# Designing a minibinder against P2 phage tail completion protein R

This site on P2 phage tail completion protein R (GpR) mixes small polar, nonpolar and acidic side chains across a β-sheet and its neighbouring loops and helix. A binder has to cover the greasy patches while compensating polar groups for the water they lose. All structures and outcomes here were computed, with a prediction model's rating of the interface standing in for any assay.

Target sequence: MSKLQQLTTFLKANLPDGVCNVEFSSVTDSIQFIPAQRDLGNDQYRMHIKQYDATIAWGRFPYRQVNPDYIGILIDAWLNENDDIDDIQLDLERPSMDVDLNESHQAVVIVTLQLAENVNMREDENGIIPMDGKRWTLCDPDVWIAQEADITGVHA

Starting 65-residue minibinder: SKEIKIKTYEVQVYGDIKSPDSQASLEALIKHLEKKRNGKAIAVTKEGYDEDTNSFILRLELELN

Backbone model:
């Protein structure tokens, strides 16, 4: 799940019901690949960092019931807890918000920011990525299951 | 001479846009992207409505100036 998807999921979970269930959208743009090769151990390797522009939009934000300032606060709260690139300094564009109040007591709200994600791969004989005489596949970014408990009897 | 550059977006949109109000709201996003890229939308296609998430994919093509 991309950082934009994680962020929009976080916004849906923390804004009042209905705010993100209609006319709520997001889009990525201007994808760049920043060289950042690193051996991560555990058969994992970071090839690069994917940096991109993100736009999040509400077409009918109910500003009389929900203060739009919560959008900016929630985004910053999420960014503070999800900074996972610590070995490369990136000059990411900070969140900015445009609010356009319309005649029907609703707002068009557009947020823009830049996001960056590690792009990791794992050695996999069935993977489609050929490198260093081996085959690799993309890591699932949400795979962090603890192995010692493994709970195999529960999941099987 | 004119060279045509086209930028394509795939945008996940929550909610069904069968109503005129929903279509008007997507125009705001499209106008924002047109302004951001200094371009003009030349195709807008709704794809892949998912009942479980109440969302669809909007494919947008912008001709860049």
């Amino acid at each position: 799940m991309s950082k934009l998807q994680q962020l929009t999921t976080f916004l849906k979970a923390n804004l009042p019901d209905g705010v993100c269930n209609v006319e709520f959208s997001s889009v990525t743009d201007s994808i760049q690949f920043i060289p950042a090769q690193r051996d991560l151990g555990n058969d994992q390797y970071r090839m690069h960092i994917k940096q991109y522009d993100a736009t999040i939009a509400w077409g009918r934000f109910p500003y009389r019931q929900v203060n739009p300032d919560y959008i900016g606060i929630l985004i910053d709260a999420w960014l503070n807890e999800n900074d996972d690139i610590d070995d490369i300094q990136l000059d990411l564009e900070r969140p900015s918000m445009d609010v356009d109040l319309n005649e029907s007591h609703q707002a068009v709200v557009i947020v823009t920011l830049q996001l960056a994600e590690n792009v990791n791969m794992r050695e996999d004989e069935n993977g489609i990525i050929p490198m260093d005489g081996k085959r690799w596949t993309l890591c699932d970014p949400d795979v962090w299951i603890a192995q010692e408990a493994d709970i195999t009897g529960v999941h099987a | 001479s004119k060279e045509i550059k086209i930028k394509t977006y795939e945008v996940q949109v929550y909610g069904d846009i069968k109503s005129p109000d929903s279509q008007a709201s997507l125009e705001a996003l499209i106008k924002h992207l047109e302004k951001k890229r200094n371009g003009k939308a030349i195709a807008v296609t709704k794809e892949g409505y998912d009942e479980d998430t109440n969302s669809f994919i909007l494919r947008l093509e912008l001709e860049l100036n």

## The helix and first strand

Round 1 made the binder helix change Arg37→Gln, which scored below the starting design. Neither version could be placed reliably on the target, so no contacts explained the difference. The start remained the current lead.

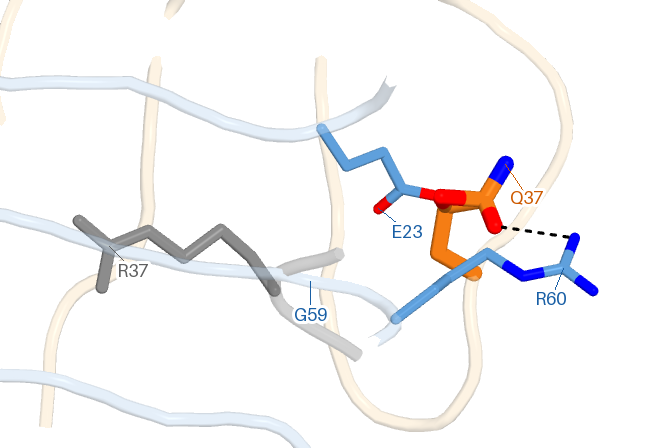
Arg37→Gln near target Glu23, Gly59 and Arg60, with the old binder overlaid on the new pose (old side chain gray, new orange, target blue). Each close-up shows one of several predicted models, with close polar atoms joined by dashes; the description keeps to bonds found in a majority of the models.

Gln12→Met, in the binder's first strand, was predicted to bind far better in round 2 and became the current lead. A defined pose emerged, with Met12 hydrogen-bonded backbone to backbone with target Ser26. Glutamine has the same backbone, so the less polar side chain presumably helped indirectly.

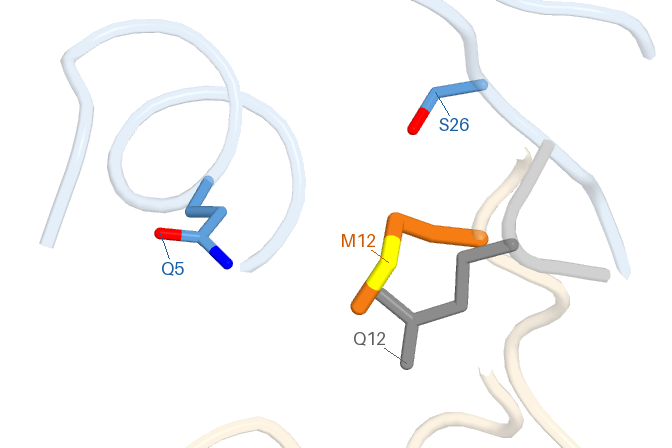
Gln12→Met beside target Gln5 and Ser26.

Round 3 combined Met12→Pro with Leu29→Ile, scored about level with the current lead and was not kept. Binder Pro12 retained a backbone bond to target Ser26 and also rested against it. In the helix, Ile29 covered the same target patch as leucine: Ser25, Ser26, Val27, Thr55 and Ala57.

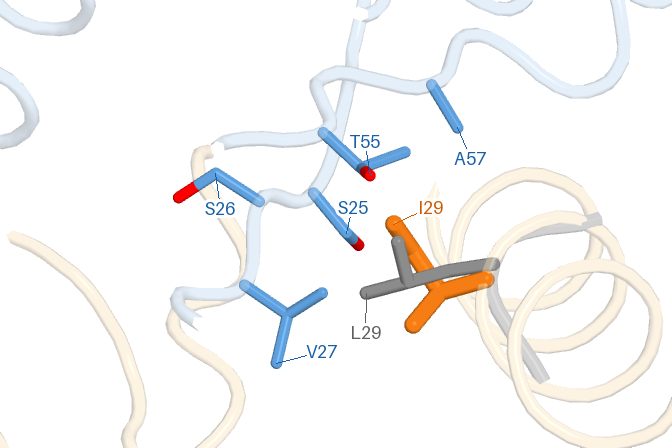
Leu29→Ile, overlaid, with target Ser25, Ser26, Val27, Thr55 and Ala57.

In round 4, the loop change Tyr14→Thr scored far below the current lead. Binder Tyr14 had hydrogen-bonded to target Thr8, lain against Thr8 and Phe24, and paired with the Phe24 backbone. With threonine the placement became uncertain, suggesting that this design relied on the tyrosine side chain.

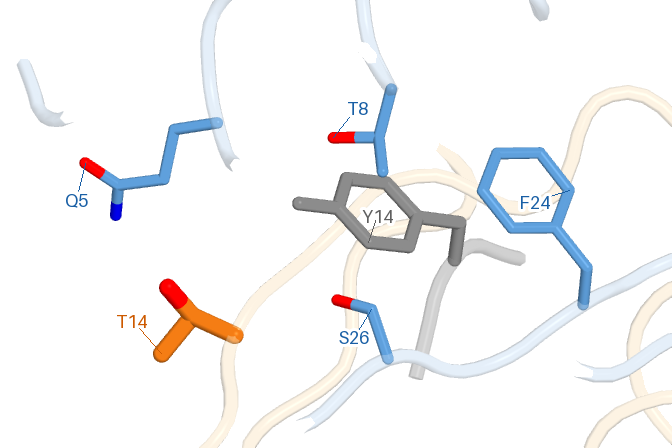
Tyr14→Thr on the earlier pose, with target Gln5, Thr8, Phe24 and Ser26.

Predicted binding was far worse with Met12→Ser in round 5. The model no longer settled on a pose, although serine could in principle make the same backbone bond to target Ser26. Together with the glutamine and proline results, this suggested a preference for a nonpolar side chain.

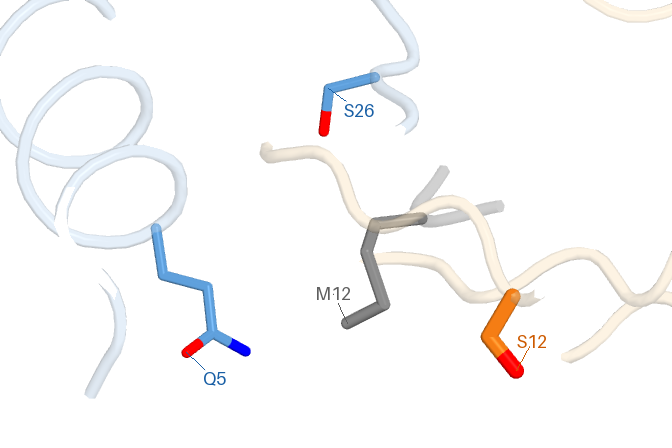
Met12→Ser on the earlier pose, with target Gln5 and Ser26.

Round 6 tried Leu29→His, which scored below the current lead. Histidine still touched target Ser25, Thr55 and Ala57 but lost Ser26 and Val27. A flat, polar ring probably fitted this patch less well than an aliphatic side chain.

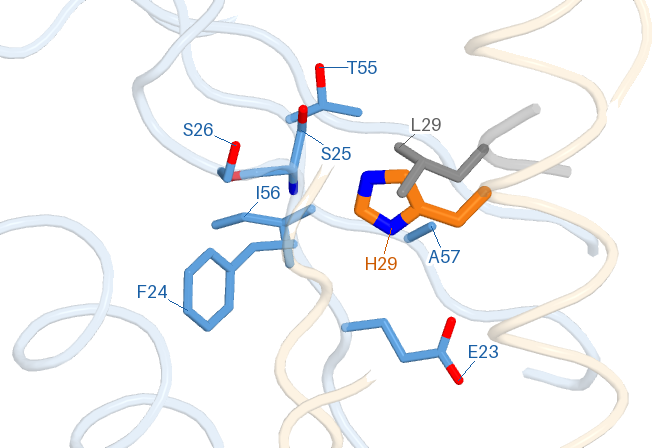
Leu29→His facing target Ser25, Ser26, Thr55 and Ala57.

Lys7→Arg and Met12→Gln, paired in round 7, were predicted to bind far worse. Binder Lys7 had formed a salt bridge with target Asp29, but the variant had no dependable pose. The return of glutamine was a plausible cause, though the changes were not separated.

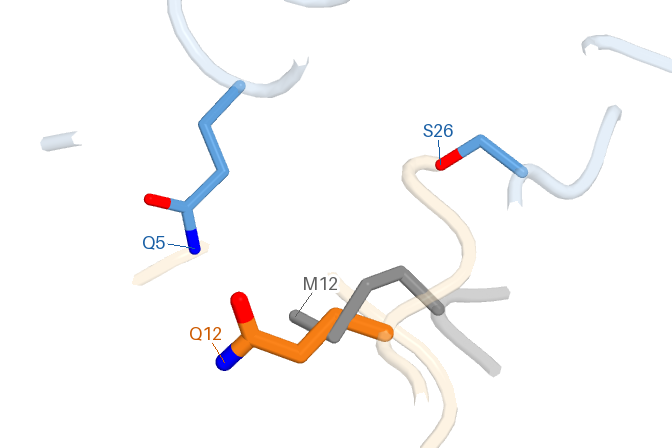
Met12→Gln on the earlier pose, with target Gln5 and Ser26.

With Leu29→Thr, round 8 scored below the current lead. Threonine hydrogen-bonded to target Ser25 but retained only Val27 from leucine's packing, and binder Lys7 lost its salt bridge. The new bond apparently did not repay the reduced coverage.

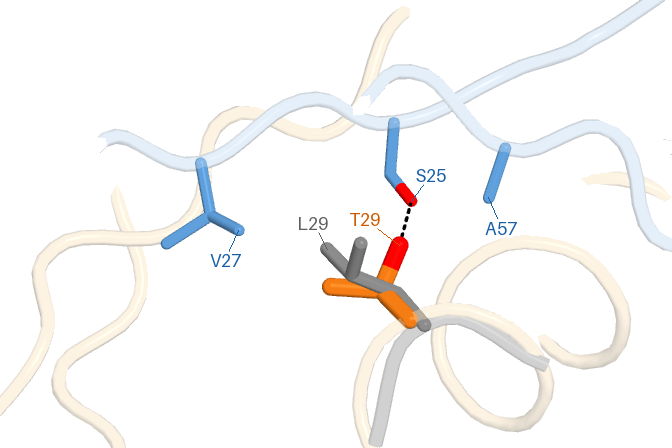
Leu29→Thr, overlaid, with target Ser25, Val27 and Ala57.

## The strands, loop and start of the helix

Round 9 introduced Ser22→Asn and was predicted to bind worse. Asparagine kept serine's contact with target Glu23 and added a hydrogen bond, while binder Asp21 stopped packing against that glutamate. The local gain may have come at the neighbour's expense.

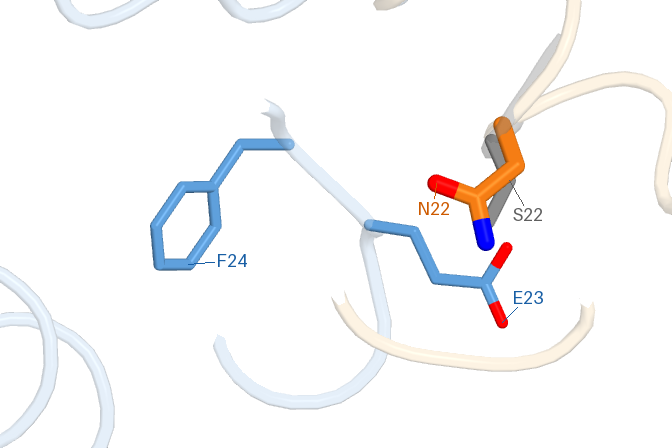
Ser22→Asn beside target Glu23 and Phe24.

In round 10, Val13→Thr and Lys46→Ile together scored above the current lead, and both were carried forward. Binder Val13 had only grazed target Phe24 and Ser25, whereas threonine, similar in shape but bearing a hydroxyl, hydrogen-bonded to Ser25. Binder position 46, in the second strand, made no lasting target contact in either form. The new bond offered an explanation, but an indirect effect of Ile46 remained possible.

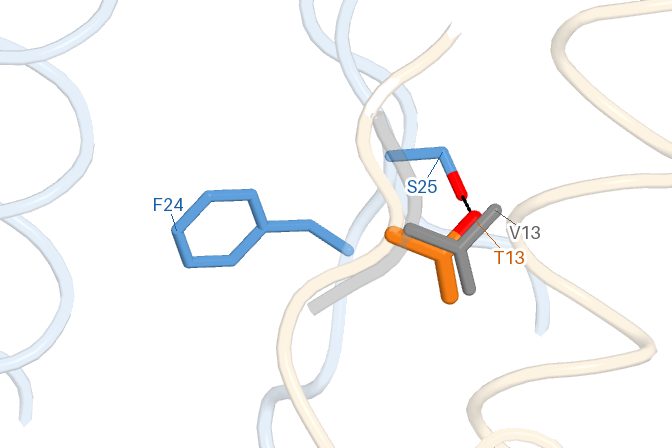
Val13→Thr beside target Phe24 and Ser25.

Val11→Tyr with Asp21→Leu scored far below the new lead in round 11. Binder Val11 had rested on target Val27, while Asp21 had touched target Asn21 and Glu23 and formed a salt bridge with Arg60. The variant could not be placed with confidence. Either crowding by tyrosine or loss of the charge could have contributed.

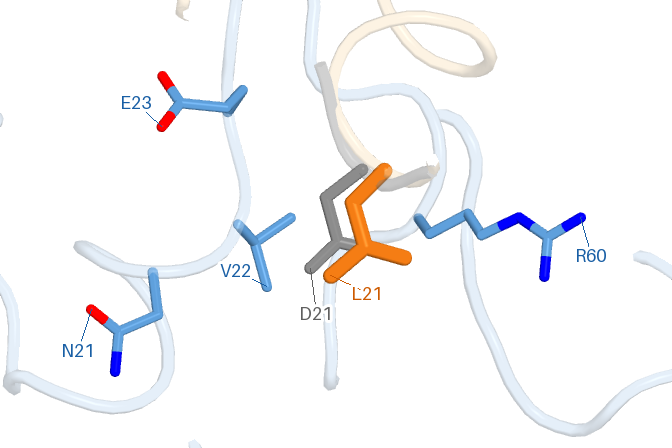
Asp21→Leu with target Asn21, Val22, Glu23 and Arg60.

Round 12 paired Tyr9→Ile with Asp21→Phe, and predicted binding was far worse. Binder Tyr9 had lain across target Val27 and Asp29, but isoleucine only brushed Val27. Phe21 kept none of aspartate's contacts, and binder Thr13 lost its hydrogen bond. Both changed sites gave up contact, so neither could be blamed alone.

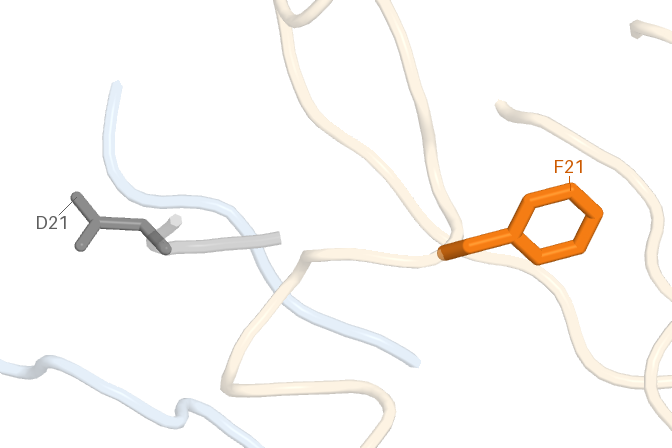
Asp21→Phe, with the old binder overlaid on the new pose.

Tyr14→Thr came up again in round 13, was predicted to bind better and became part of the current lead. Threonine gave up target Thr8 but kept the packing and backbone pairing with Phe24. It also touched target Lys12 and added hydrogen bonds to Glu23 and the Phe24 backbone. Binder Gly15 and Leu26 gained backbone bonds to target Glu23 and Ser25 respectively, while binder Ser19 and Ser22 lost their bonds to Glu23. Only Thr13 and Ile46 distinguished this background from that of round 4, so adjacent Thr13 may have steadied the strand enough for the smaller residue to work.

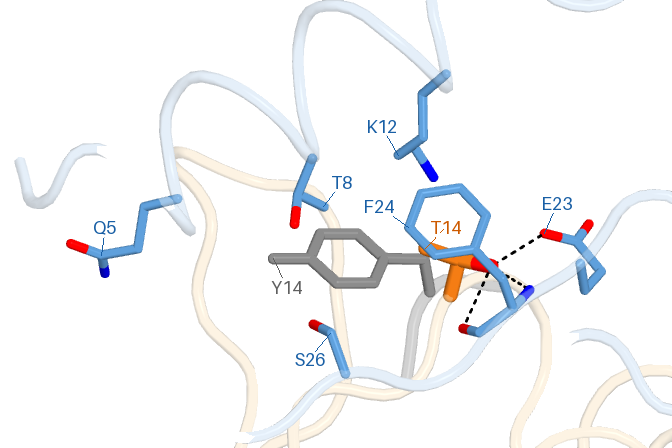
Tyr14→Thr with target Thr8, Lys12, Glu23 and Phe24.

Round 14, Pro20→Tyr, scored below the current lead. Proline had only skimmed target Arg60, and tyrosine found no consistent partner. Binder Thr14 and Gly15 lost their bonds to target Glu23, which instead engaged binder Ala24 and Ser25. Proline may have helped by shaping the start of the helix.

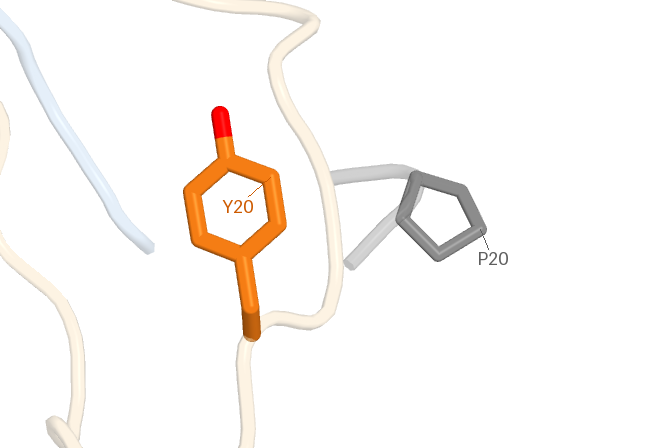
Pro20→Tyr, with the old binder overlaid on the new pose.

Gly48→Glu left predicted binding essentially unchanged in round 15 and was not adopted. This second-strand position had no persistent target contact either way. Binder Asp52 and Thr53 lost their contacts with target Met1 and Gln5, at little apparent cost.

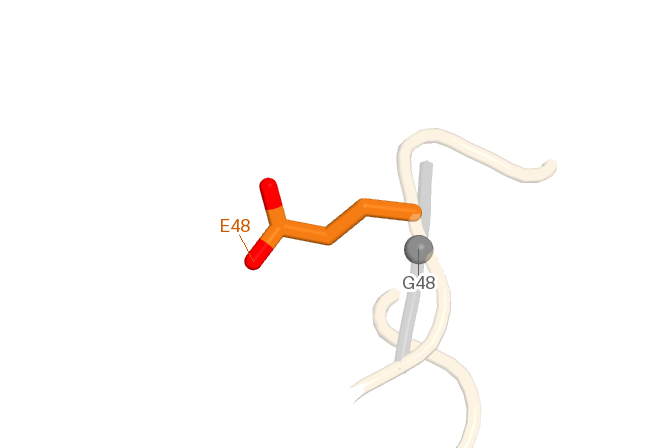
Gly48→Glu in the binder.

## The helix face and the acidic patch

In round 16, Ser25→Ile plus Arg37→Tyr scored far below the current lead. Binder Ser25 had nestled against target Phe24 and hydrogen-bonded to target Ser25, including its backbone, whereas isoleucine touched only Glu23. Binder Tyr37 hydrogen-bonded to target Asp29 and Ser30 but could not reproduce arginine's salt bridge to Asp29. The bridge from binder Lys7 also disappeared.

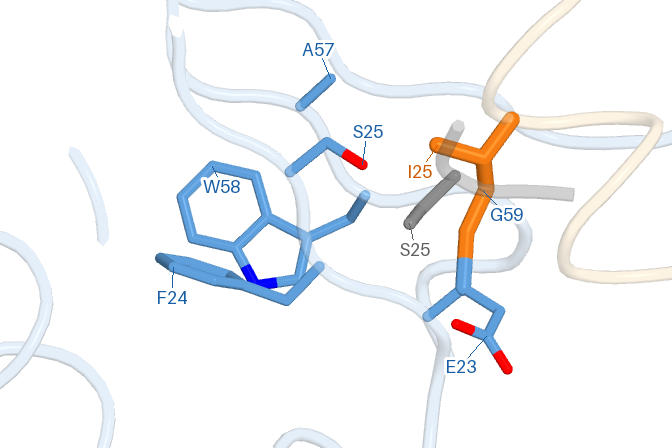
Ser25→Ile among target Glu23, Phe24, Ser25 and Ala57.

Round 17 made the single change Ser25→Lys, which was predicted to bind far worse. Lysine gained a salt bridge to target Glu23, but serine's hydrogen bonds were lost, as were those from binder Thr14 and Gly15 to Glu23. The position appeared to suit a small hydroxyl better than a long, charged chain.

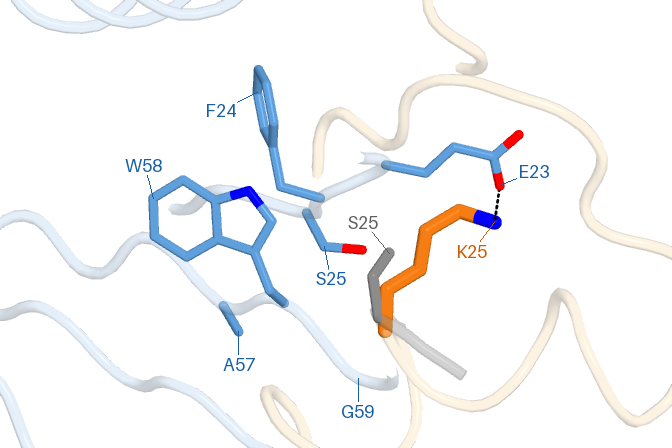
Ser25→Lys among target Glu23, Phe24, Ser25 and Ala57.

Arg37→Leu and Asn54→Val together scored below the current lead in round 18. Neither new residue held on to the target. Arginine's links to target Asp29 and Ser30 vanished, along with the backbone bond from binder Asn54, in the third strand, to target Lys12. Binder Lys7 again lost its salt bridge, so weaker charge pairing may have contributed.

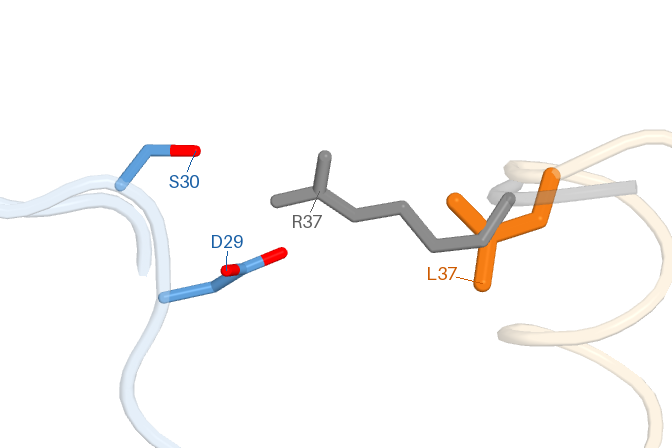
Arg37→Leu near target Asp29 and Ser30.

Round 19 combined Lys7→Leu with Met12→Gln and was predicted to bind worse. Leucine could not form the salt bridge to target Asp29. Glutamine kept the backbone bond to target Ser26 but lacked the packing against Leu4 and Gln5 that methionine made in this lead. Either loss could have mattered.

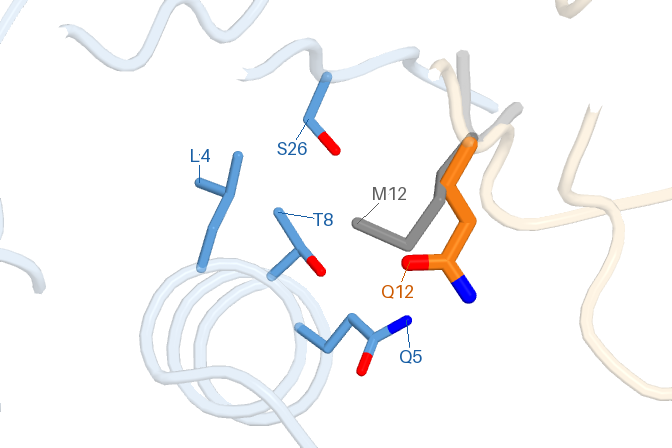
Met12→Gln with target Leu4, Gln5, Thr8 and Ser26.

## The whole interface

The best design came from round 13 and carried Gln12→Met, Val13→Thr, Tyr14→Thr and Lys46→Ile. It scored far above the start, with a confidently predicted interface.

Final sequence: SKEIKIKTYEVMTTGDIKSPDSQASLEALIKHLEKKRNGKAIAVTIEGYDEDTNSFILRLELELN

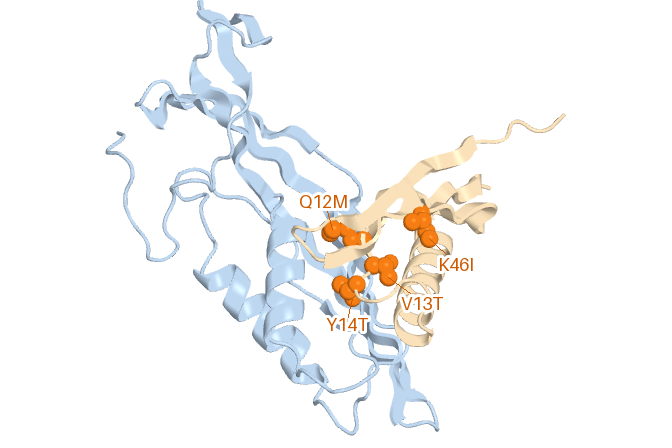
The final complex, with the target pale blue, the binder pale orange and side chains that differ from the start as orange spheres.

The predictions favored a binder strand and loop paired with the backbone of target Phe24 and Ser26. That segment did best with nonpolar Met12 and hydrogen-bonding threonines at 13 and 14, although Thr14 helped only once Thr13 and Ile46 were present. Binder Tyr9 and Val11 covered target Val27.

Along the binder helix, the predictions favored Pro20, small serines at 22 and 25, and an aliphatic side chain of leucine's size at 29. Binder Lys7, Lys36 and Arg37 supplied positive charge around target Asp29, though Lys36 was never varied and the other two were altered in a confidently placed design only alongside other changes.

The changes to avoid, by these predictions, were polar residues at binder positions 12 and 29, bulk at 25 and, less certainly, large hydrophobic residues at 21 or loss of the positive charges facing target Asp29.